# Minibinder edits against an Actinomycetota single-stranded DNA-binding protein

Target, single-stranded DNA-binding protein from Actinomycetota (possibly one domain of it): MRLHGRWQGALERELPSGDRLVTARVVVARPEGGVDALDCAVWPPGLRRRVLAWADGTQVEVAGSLRRRFFRTPAGAASRYEVQVQQIRRAPGPRGRRAATS

Starting binder: PDEEPLSKREWAKEASKQYLKKFKKAYRKGRKALKRLLRKFLPGESESEYNEMVDIHEDVLKNL

Structure prediction before any mutation:
Amino acid sequence: MRLHGRWQGALERELPSGDRLVTARVVVARPEGGVDALDCAVWPPGLRRRVLAWADGTQVEVAGSLRRRFFRTPAGAASRYEVQVQQIRRAPGPRGRRAATS
Amino acid sequence: PDEEPLSKREWAKEASKQYLKKFKKAYRKGRKALKRLLRKFLPGESESEYNEMVDIHEDVLKNL
């Protein structure tokens, strides 16, 4: 799965086990108008450091796969599918897009 | 934040405590019943994922 959009709301989190990740969203524009916001998870330390340095709204290209993540919420145990990020990089904005990296 | 990330095992503990009667009943009936219950909570997983989750829940439930 490859996504192009704006990187929003990056925040580092820690599980009770001590494992760490960065959670964020990729906001993807629809051709017909409107947006889709896709929840993303970044586990590798190097990628975590990279994405934590980016400002909200940074244009990105994301490669990843859907993986179920698990949560404790006020309503109890919950889960949802999110994009587990395998690769991510900054990309030119919508009007300034170049034939750059693949 | 309203939500706390959990591992599969931490989630299994939380869900089993929250729905203890259902999980204990399924545990007593066996692996097929437990897997059937997990399909309701975690729809859309592969068979290998359900088998892994069943193994985790059996371990959790034997001590609850």
């Amino acid at each position: 799965m490859r996504l192009h959009g704006r990187w929003q709301g990056a925040l580092e989190r820690e599980l009770p086990s001590g494992d760490r990740l960065v959670t964020a969203r990729v906001v993807v524009a629809r051709p017909e108008g409107g947006v889709d916001a896709l929840d993303c998870a970044v586990w590798p330390p190097g990628l975590r450091r990279r994405v934590l340095a980016w400002a909200d709204g940074t244009q990105v290209e994301v490669a990843g796969s859907l993986r179920r993540r698990f949560f404790r919420t006020p309503a109890g145990a919950a889960s949802r599918y999110e994009v587990q990020v395998q690769q991510i990089r900054r990309a030119p904005g919508p009007r300034g897009r170049r034939a750059a990296t693949s | 934040p309203d939500e706390e990330p959990l591992s599969k095992r931490e989630w299994a503990k939380e869900a089993s405590k929250q729905y203890l009667k259902k999980f204990k009943k399924a545990y007593r009936k066996g692996r097929k019943a437990l897997k059937r219950l997990l399909r309701k909570f975690l729809p859309g997983e592969s068979e290998s994922e359900y088998n892994e989750m069943v193994d985790i829940h059996e371990d959790v439930l034997k001590n609850l």

Nothing was measured in a lab; all structures and effects were computed predictions.

## The N-terminal loop and first helix

Design 1 made D2N and E14W in the starting binder, the first incumbent. Binder D2 had rested on target P74, while binder E14, in helix 1, lay against target R72 and A77 and formed a salt bridge with R72. The edits weakened predicted binding. N2 only grazed the target, W14 retained packing on R72 without the charge pairing, and binder Q18 lost its hydrogen bond to the target A75 backbone. The missing salt bridge was a plausible cause.

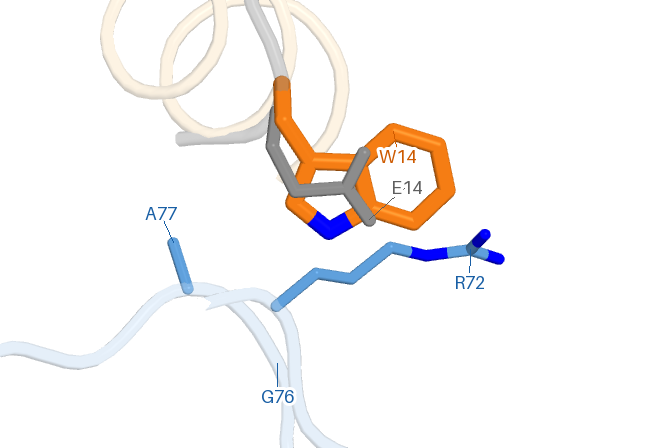
E14W near target R72, G76 and A77, with the old side chain gray, the new one orange and target residues blue. Here and below, any dashes link polar atoms that lie close in one sampled model; some don't hold up in repeat predictions, and the text doesn't count them.

Design 2 combined D2L, at the contact with target P74, and P5D, where the loop proline had lain against target R13 and L15. The predicted effect was strongly unfavorable. L2 hardly reached the target. D5 touched target L15 and F71 and paired with R69, but binder E3 lost its hydrogen bond to R13, and binder L6 and E10 came off P16. Removing the rigid proline may have shifted the loop.

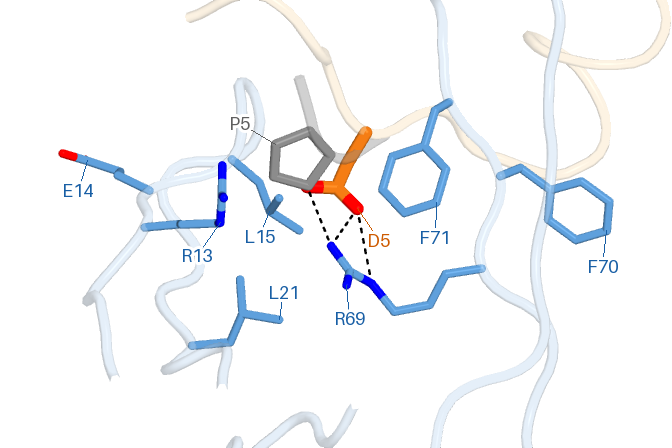
P5D among target R13, L15, L21, R69 and F71.

Design 3 carried E4D and L6E. Binder E4 had touched target P16 and held R72 through packing, a backbone hydrogen bond and a salt bridge. Binder L6 had nestled among target P16, F70, F71 and R72, pairing backbones with F70. The incumbent was by far the better predicted binder, and the variant could not be placed reliably. Burying a carboxylate in the leucine's largely nonpolar site seemed the likelier problem.

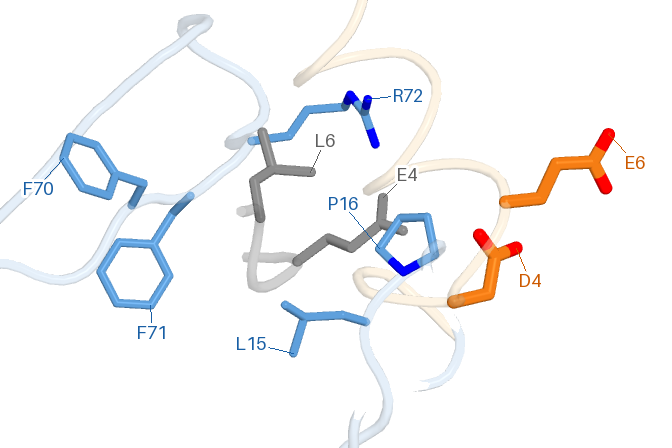
L6E and E4D, overlaid on the earlier design's pose, near target P16, F70, F71 and R72.

Design 4 paired D2N with L6F, changing the binder's contact with target P74 and the leucine between target P16, F70, F71 and R72. The modelled complex appeared less stable than the incumbent's. Both new residues kept the old contacts, but binder E3 lost its bond to target R13 and binder E4 left P16. The larger ring may have nudged the loop, although D2N could also have contributed.

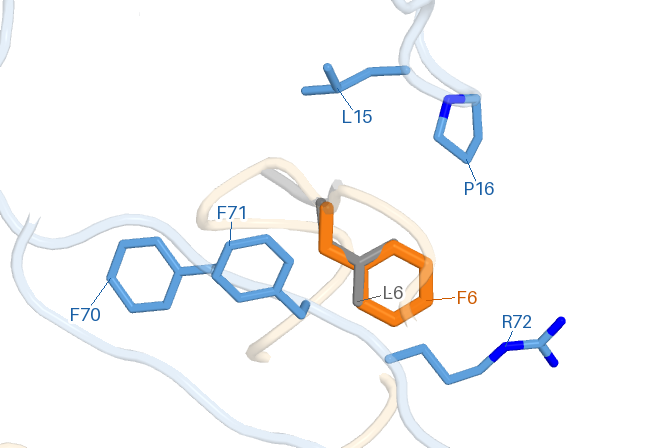
L6F beside target P16, F70, F71 and R72.

Design 5 introduced K8P and E14L in helix 1, where the lysine had leaned on target F70 and the glutamate had paired with target R72. The result was a large predicted loss of binding, with no dependable binding pose. Leucine could not supply the salt bridge, and proline might have disturbed the helix; this design did not separate the two.

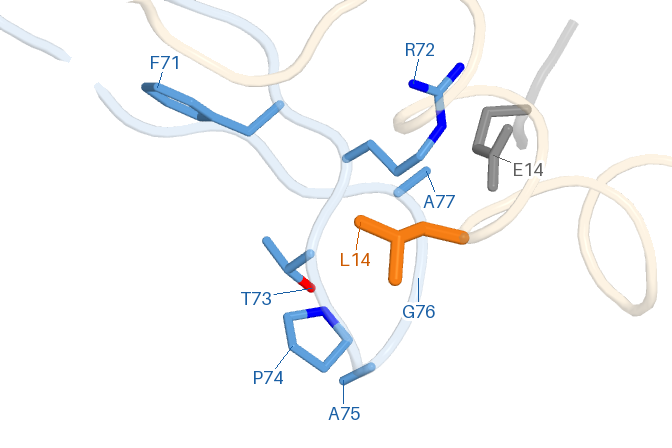
E14L, overlaid on the earlier design's pose, near target R72, G76 and A77.

## Around the target's R13, R72 and A77

Design 6 joined E4D to F41Y. Binder E4 had engaged target P16 and R72, whereas F41, in helix 3, only brushed target R68. The edits strengthened predicted binding, and this design became the incumbent. D4 kept the backbone bond and salt bridge to R72 but shed its packing, Y41 made no consistent target contact, and binder E14 came off target A77. These contacts did not explain the gain. Aspartate was evidently tolerable here, however, which cast further suspicion on L6E in design 3.

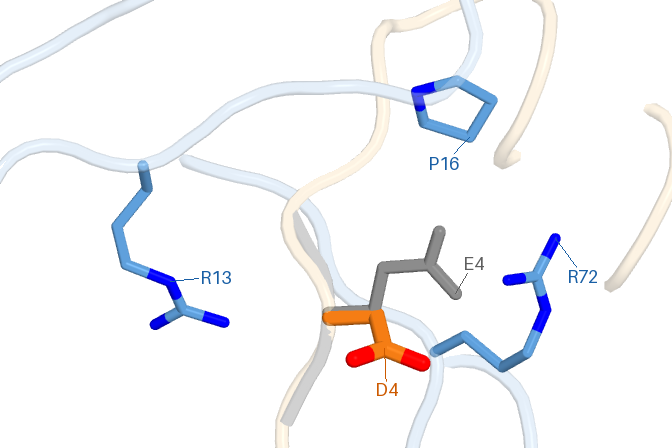
E4D near target R13, P16 and R72.

Design 7 added D4Q and A15V. Binder D4 had held target R72 by backbone and charge, and A15, in helix 1, had scarcely reached target A77. The predicted effect was favorable, so both edits joined F41Y in a new incumbent. Q4 gave up the salt bridge but kept the backbone pairing, packed on target P16 and R72, and hydrogen-bonded to the backbone of the target's E14. V15 and the binder's own E14 now both touched A77, though binder L42 lost a backbone bond to target R68. The amide's ability to donate a hydrogen bond and valine's extra bulk could each have helped.

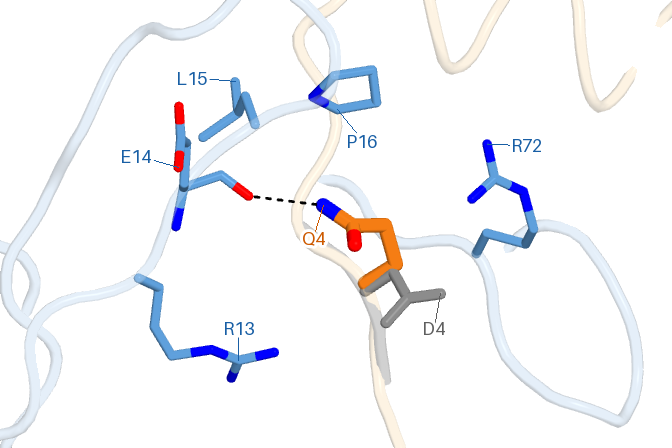
D4Q near target R13, E14, P16 and R72.

Design 8 tested E3Q and Q18Y. Binder E3 had touched target F71, formed a salt bridge with R80 and bonded through its backbone to R13. Binder Q18 had hydrogen-bonded to the target A77 backbone. The incumbent was predicted to bind much better, and the variant's placement was uncertain. Either neutralizing the partner of R80 or replacing a slender amide with a ring could have been responsible.

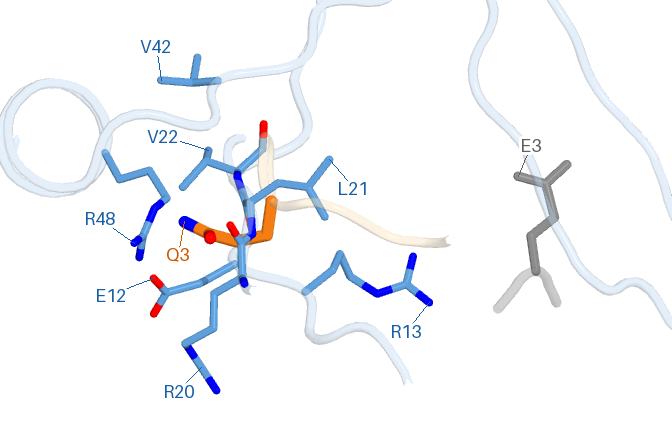
E3Q, overlaid on the earlier design's pose, near target E12, R13, R20 and L21.

Design 9 made Q4E and E45M. Binder Q4 had contacted target E14, P16 and R72, while loop residue E45 had packed and paired with target R68 and hydrogen-bonded to Y81. The computed complex looked far less stable. E4 restored a salt bridge to R72 but lost target E14 and P16, and M45 kept only the packing on R68. Binder P5, L6 and L42 also each lost a contact. Two separate parts of the interface had probably loosened together.

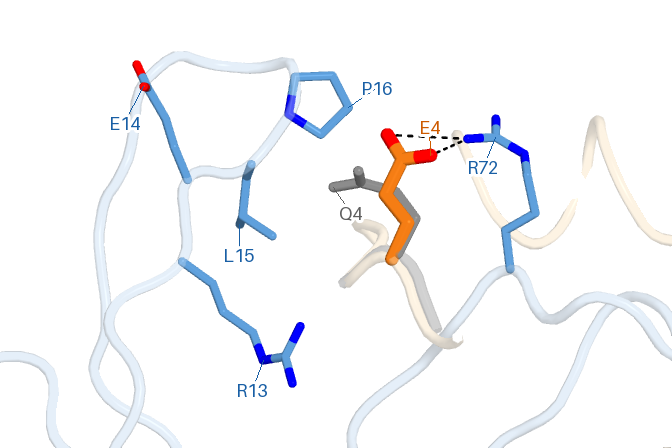
Q4E near target R13, E14, P16 and R72.

## The faces of target F70 and P16

Design 10 carried W11E and L42M. Binder W11, in helix 1, had covered target F70 and A77 and hydrogen-bonded to the A78 backbone; loop residue L42 had lain against target R68 and F70. Taking on these edits brought a steep predicted loss of binding and left no trustworthy pose. W11E was the stronger suspect, since glutamate offered neither the indole's broad surface nor its hydrogen-bond donor.

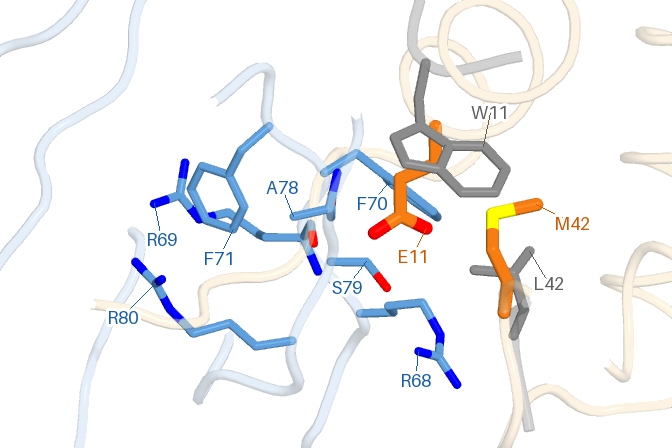
W11E and L42M, overlaid on the earlier design's pose, near target R68, F70 and A78.

Design 11 combined Q4K, at the site between target E14, P16 and R72, with E10V. Binder E10, in helix 1, had touched target P16 and bonded to the S17 backbone. The pair greatly weakened predicted binding. K4 kept its backbone bond and packing with R72 but brought a positive charge close to it, and V10 had no lasting contact. Binder E3 and P5 also lost hold of target R13. Repulsion and the lost polar bonds were both plausible causes.

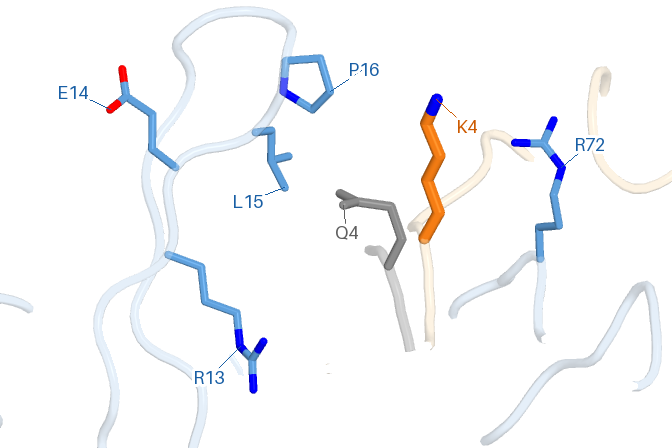
Q4K near target E14, P16 and R72.

Design 12 introduced V15Y and L42W, where binder V15 had touched target A77 and L42 had spanned target R68 and F70. The predicted effect was markedly unfavorable. Y15 stayed on A77, but W42 kept only R68. Binder M53 picked up F70 while binder L6 lost it, and binder Q4 and E14 came off target P16 and A77 respectively. The large rings may have pushed neighboring residues out of place.

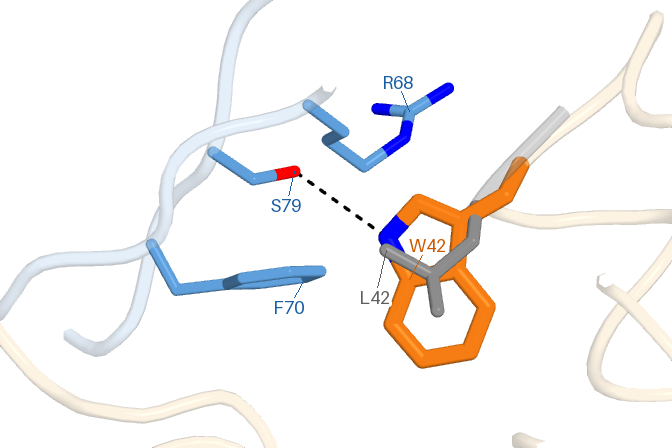
L42W beside target R68, F70 and S79.

Design 13 paired D2P with V15Y. Binder D2 had only skimmed target R72, T73 and P74, while V15 sat on target A77. Of the two designs, the incumbent was much the better predicted binder. P2 remained peripheral, and Y15 touched A77 while binder E14 again lost it. The repeat suggested that tyrosine crowded this spot, though a cost from D2P could not be excluded.

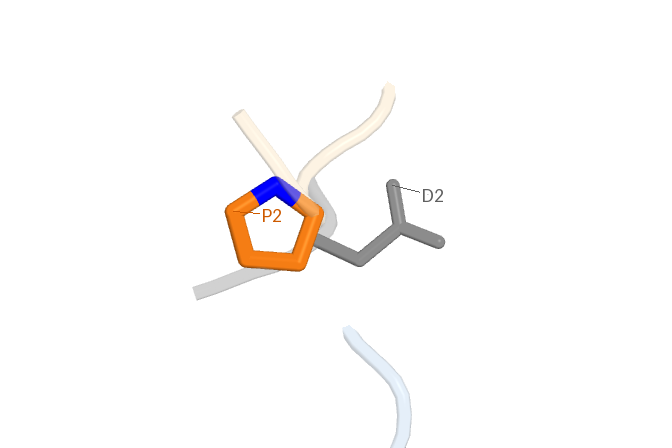
D2P, with no target residue close enough to be drawn.

## Helix 1 and the loop at target R68

Design 14 made K8P and E14D. Binder K8 had rested on target F70, and binder E14 had touched target R72 and A77 and paired with R72. The modelled complex appeared about as stable as the incumbent, which was retained. P8 still touched F70, and D14 kept the salt bridge, although it lost its packing and binder Q4 lost its own on R72. Proline thus seemed tolerable, pointing to E14L in design 5 and suggesting that charge mattered more than packing at position 14.

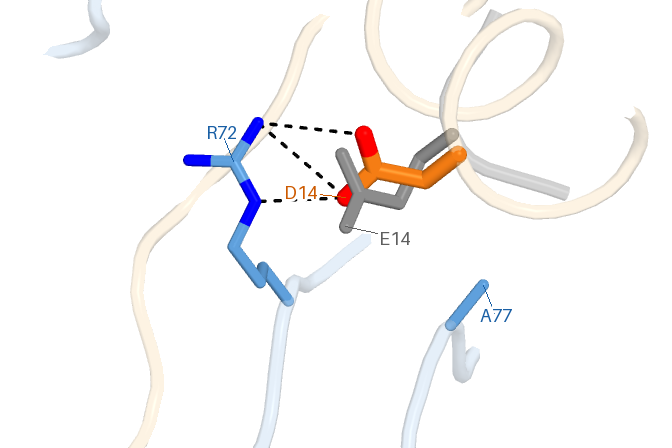
E14D near target R72 and A77.

Design 15 tested K8A, at the contact with target F70, and E45D, shortening the binder glutamate that held target R68 and Y81. The result was a large predicted drop in binding. A8 still touched F70, and D45 kept both polar interactions but no longer packed on R68. Binder L42 regained its backbone bond to R68, while binder Q4 and E14 lost packing on target R72, and E14 on A77 too. The shorter acid may have pulled the binder askew, but the contacts only partly explained so large a loss.

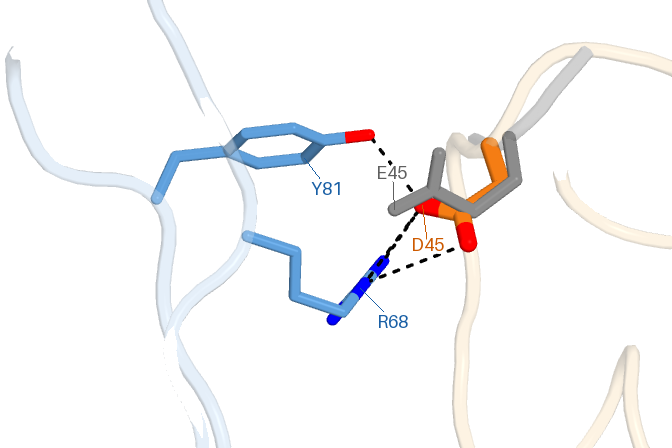
E45D beside target R68 and Y81.

Design 16 combined Q4E with W11F. Binder Q4 had reached target E14, P16 and R72, and W11 had covered target F70 and A77 while bonding to the A78 backbone. The edits sharply weakened predicted binding. E4 again exchanged target E14 and P16 for a salt bridge to R72, with binder P5 and L6 losing packing as in design 9. F11 touched F70, A77 and A78 but could not hydrogen-bond. Losing two bonds to the target's backbone was a likely contributor.

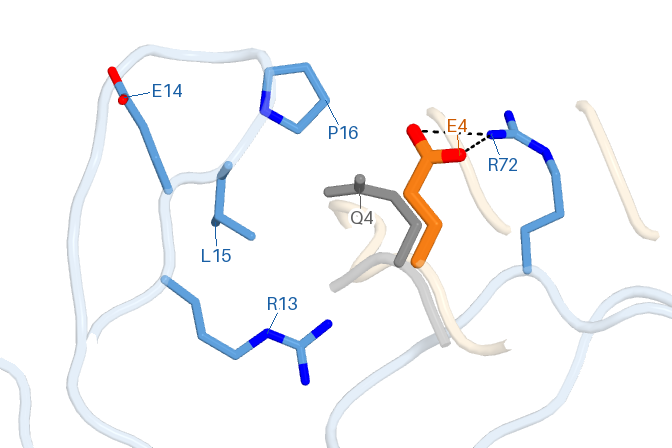
Q4E near target R13, E14, P16 and R72.

Design 17 carried Q4F and L42E, replacing the binder amide beside target E14, P16 and R72 and the leucine against target R68 and F70. The predicted effect was severely unfavorable, and no convincing arrangement of the complex emerged. Phenylalanine could not donate the amide's hydrogen bond, and glutamate probably suited the F70 ring poorly despite the nearby arginine.

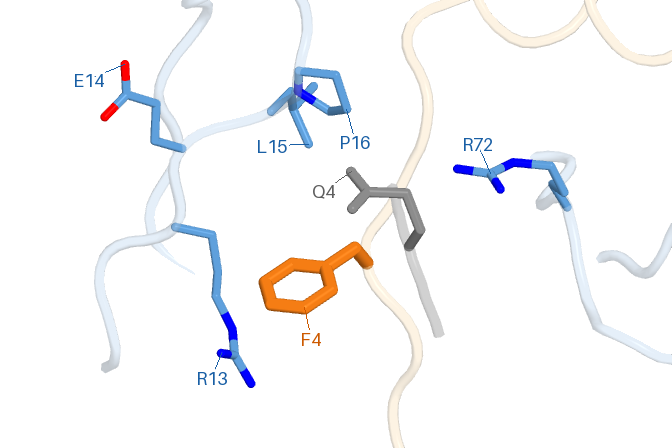
Q4F near target E14, P16 and R72.

Design 18 made Q18N and P43D. Binder Q18 had hydrogen-bonded to the target A77 backbone, and the backbone of loop residue P43 had bonded to target R68. The incumbent was the better predicted binder by a wide margin. N18 and D43 both kept those bonds, so the contacts did not account for the loss.

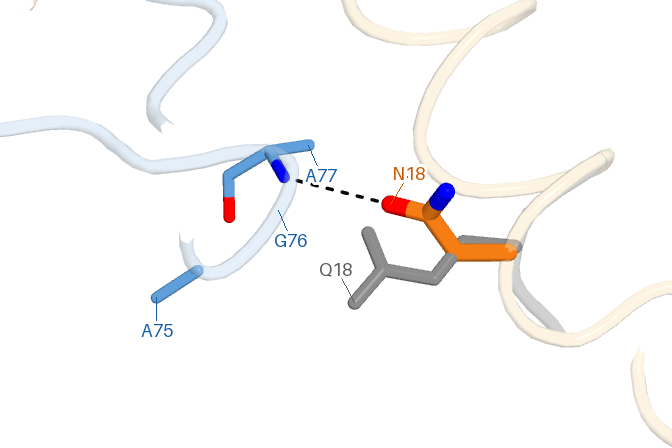
Q18N near target A75, G76 and A77.

## The interface as a whole

The best design overall was design 7, which differed from the start by E4Q, A15V and F41Y. It was predicted to bind better than the starting binder, with a confidently modelled interface.

Final binder: PDEQPLSKREWAKEVSKQYLKKFKKAYRKGRKALKRLLRKYLPGESESEYNEMVDIHEDVLKNL

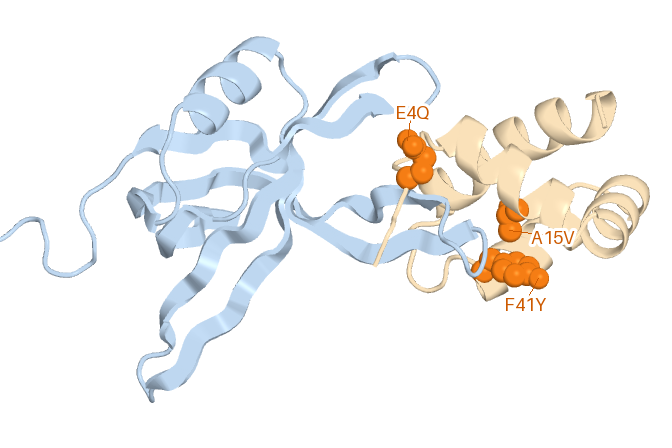
The final complex, with the target pale blue, the binder pale orange and the side chains that differ from the start as orange spheres.

Because edits always came in pairs, preferences at single positions remained inferences. The predictions favored a nonpolar center around target F70, made of binder L6, L42 and W11, whose indole also bonded to the target A78 backbone. They favored acids facing the target's arginines: binder E3 at R80, glutamate or aspartate at position 14 for R72, and a full-length E45 at R68 and Y81.

In the N-terminal loop, the predictions favored backbone pairing from binder positions 4 and 6 to target R72 and F70, with P5 against target R13, L15 and L21. Position 4 fared best as glutamine, which reached the backbone of target E14. Along helix 1, they favored E10 and Q18 as partners for the target's backbone and a compact valine at position 15 against target A77. Binder position 8 tolerated proline, and Y41 had no clear interface role.

They weighed against acids at binder positions 6, 11 and 42, large rings at 6, 15 and 42, lysine or phenylalanine at 4, and uncharged residues at 14. Designs that replaced P5 or P43 with aspartate also fared poorly, and no design that changed D2 improved on the incumbent.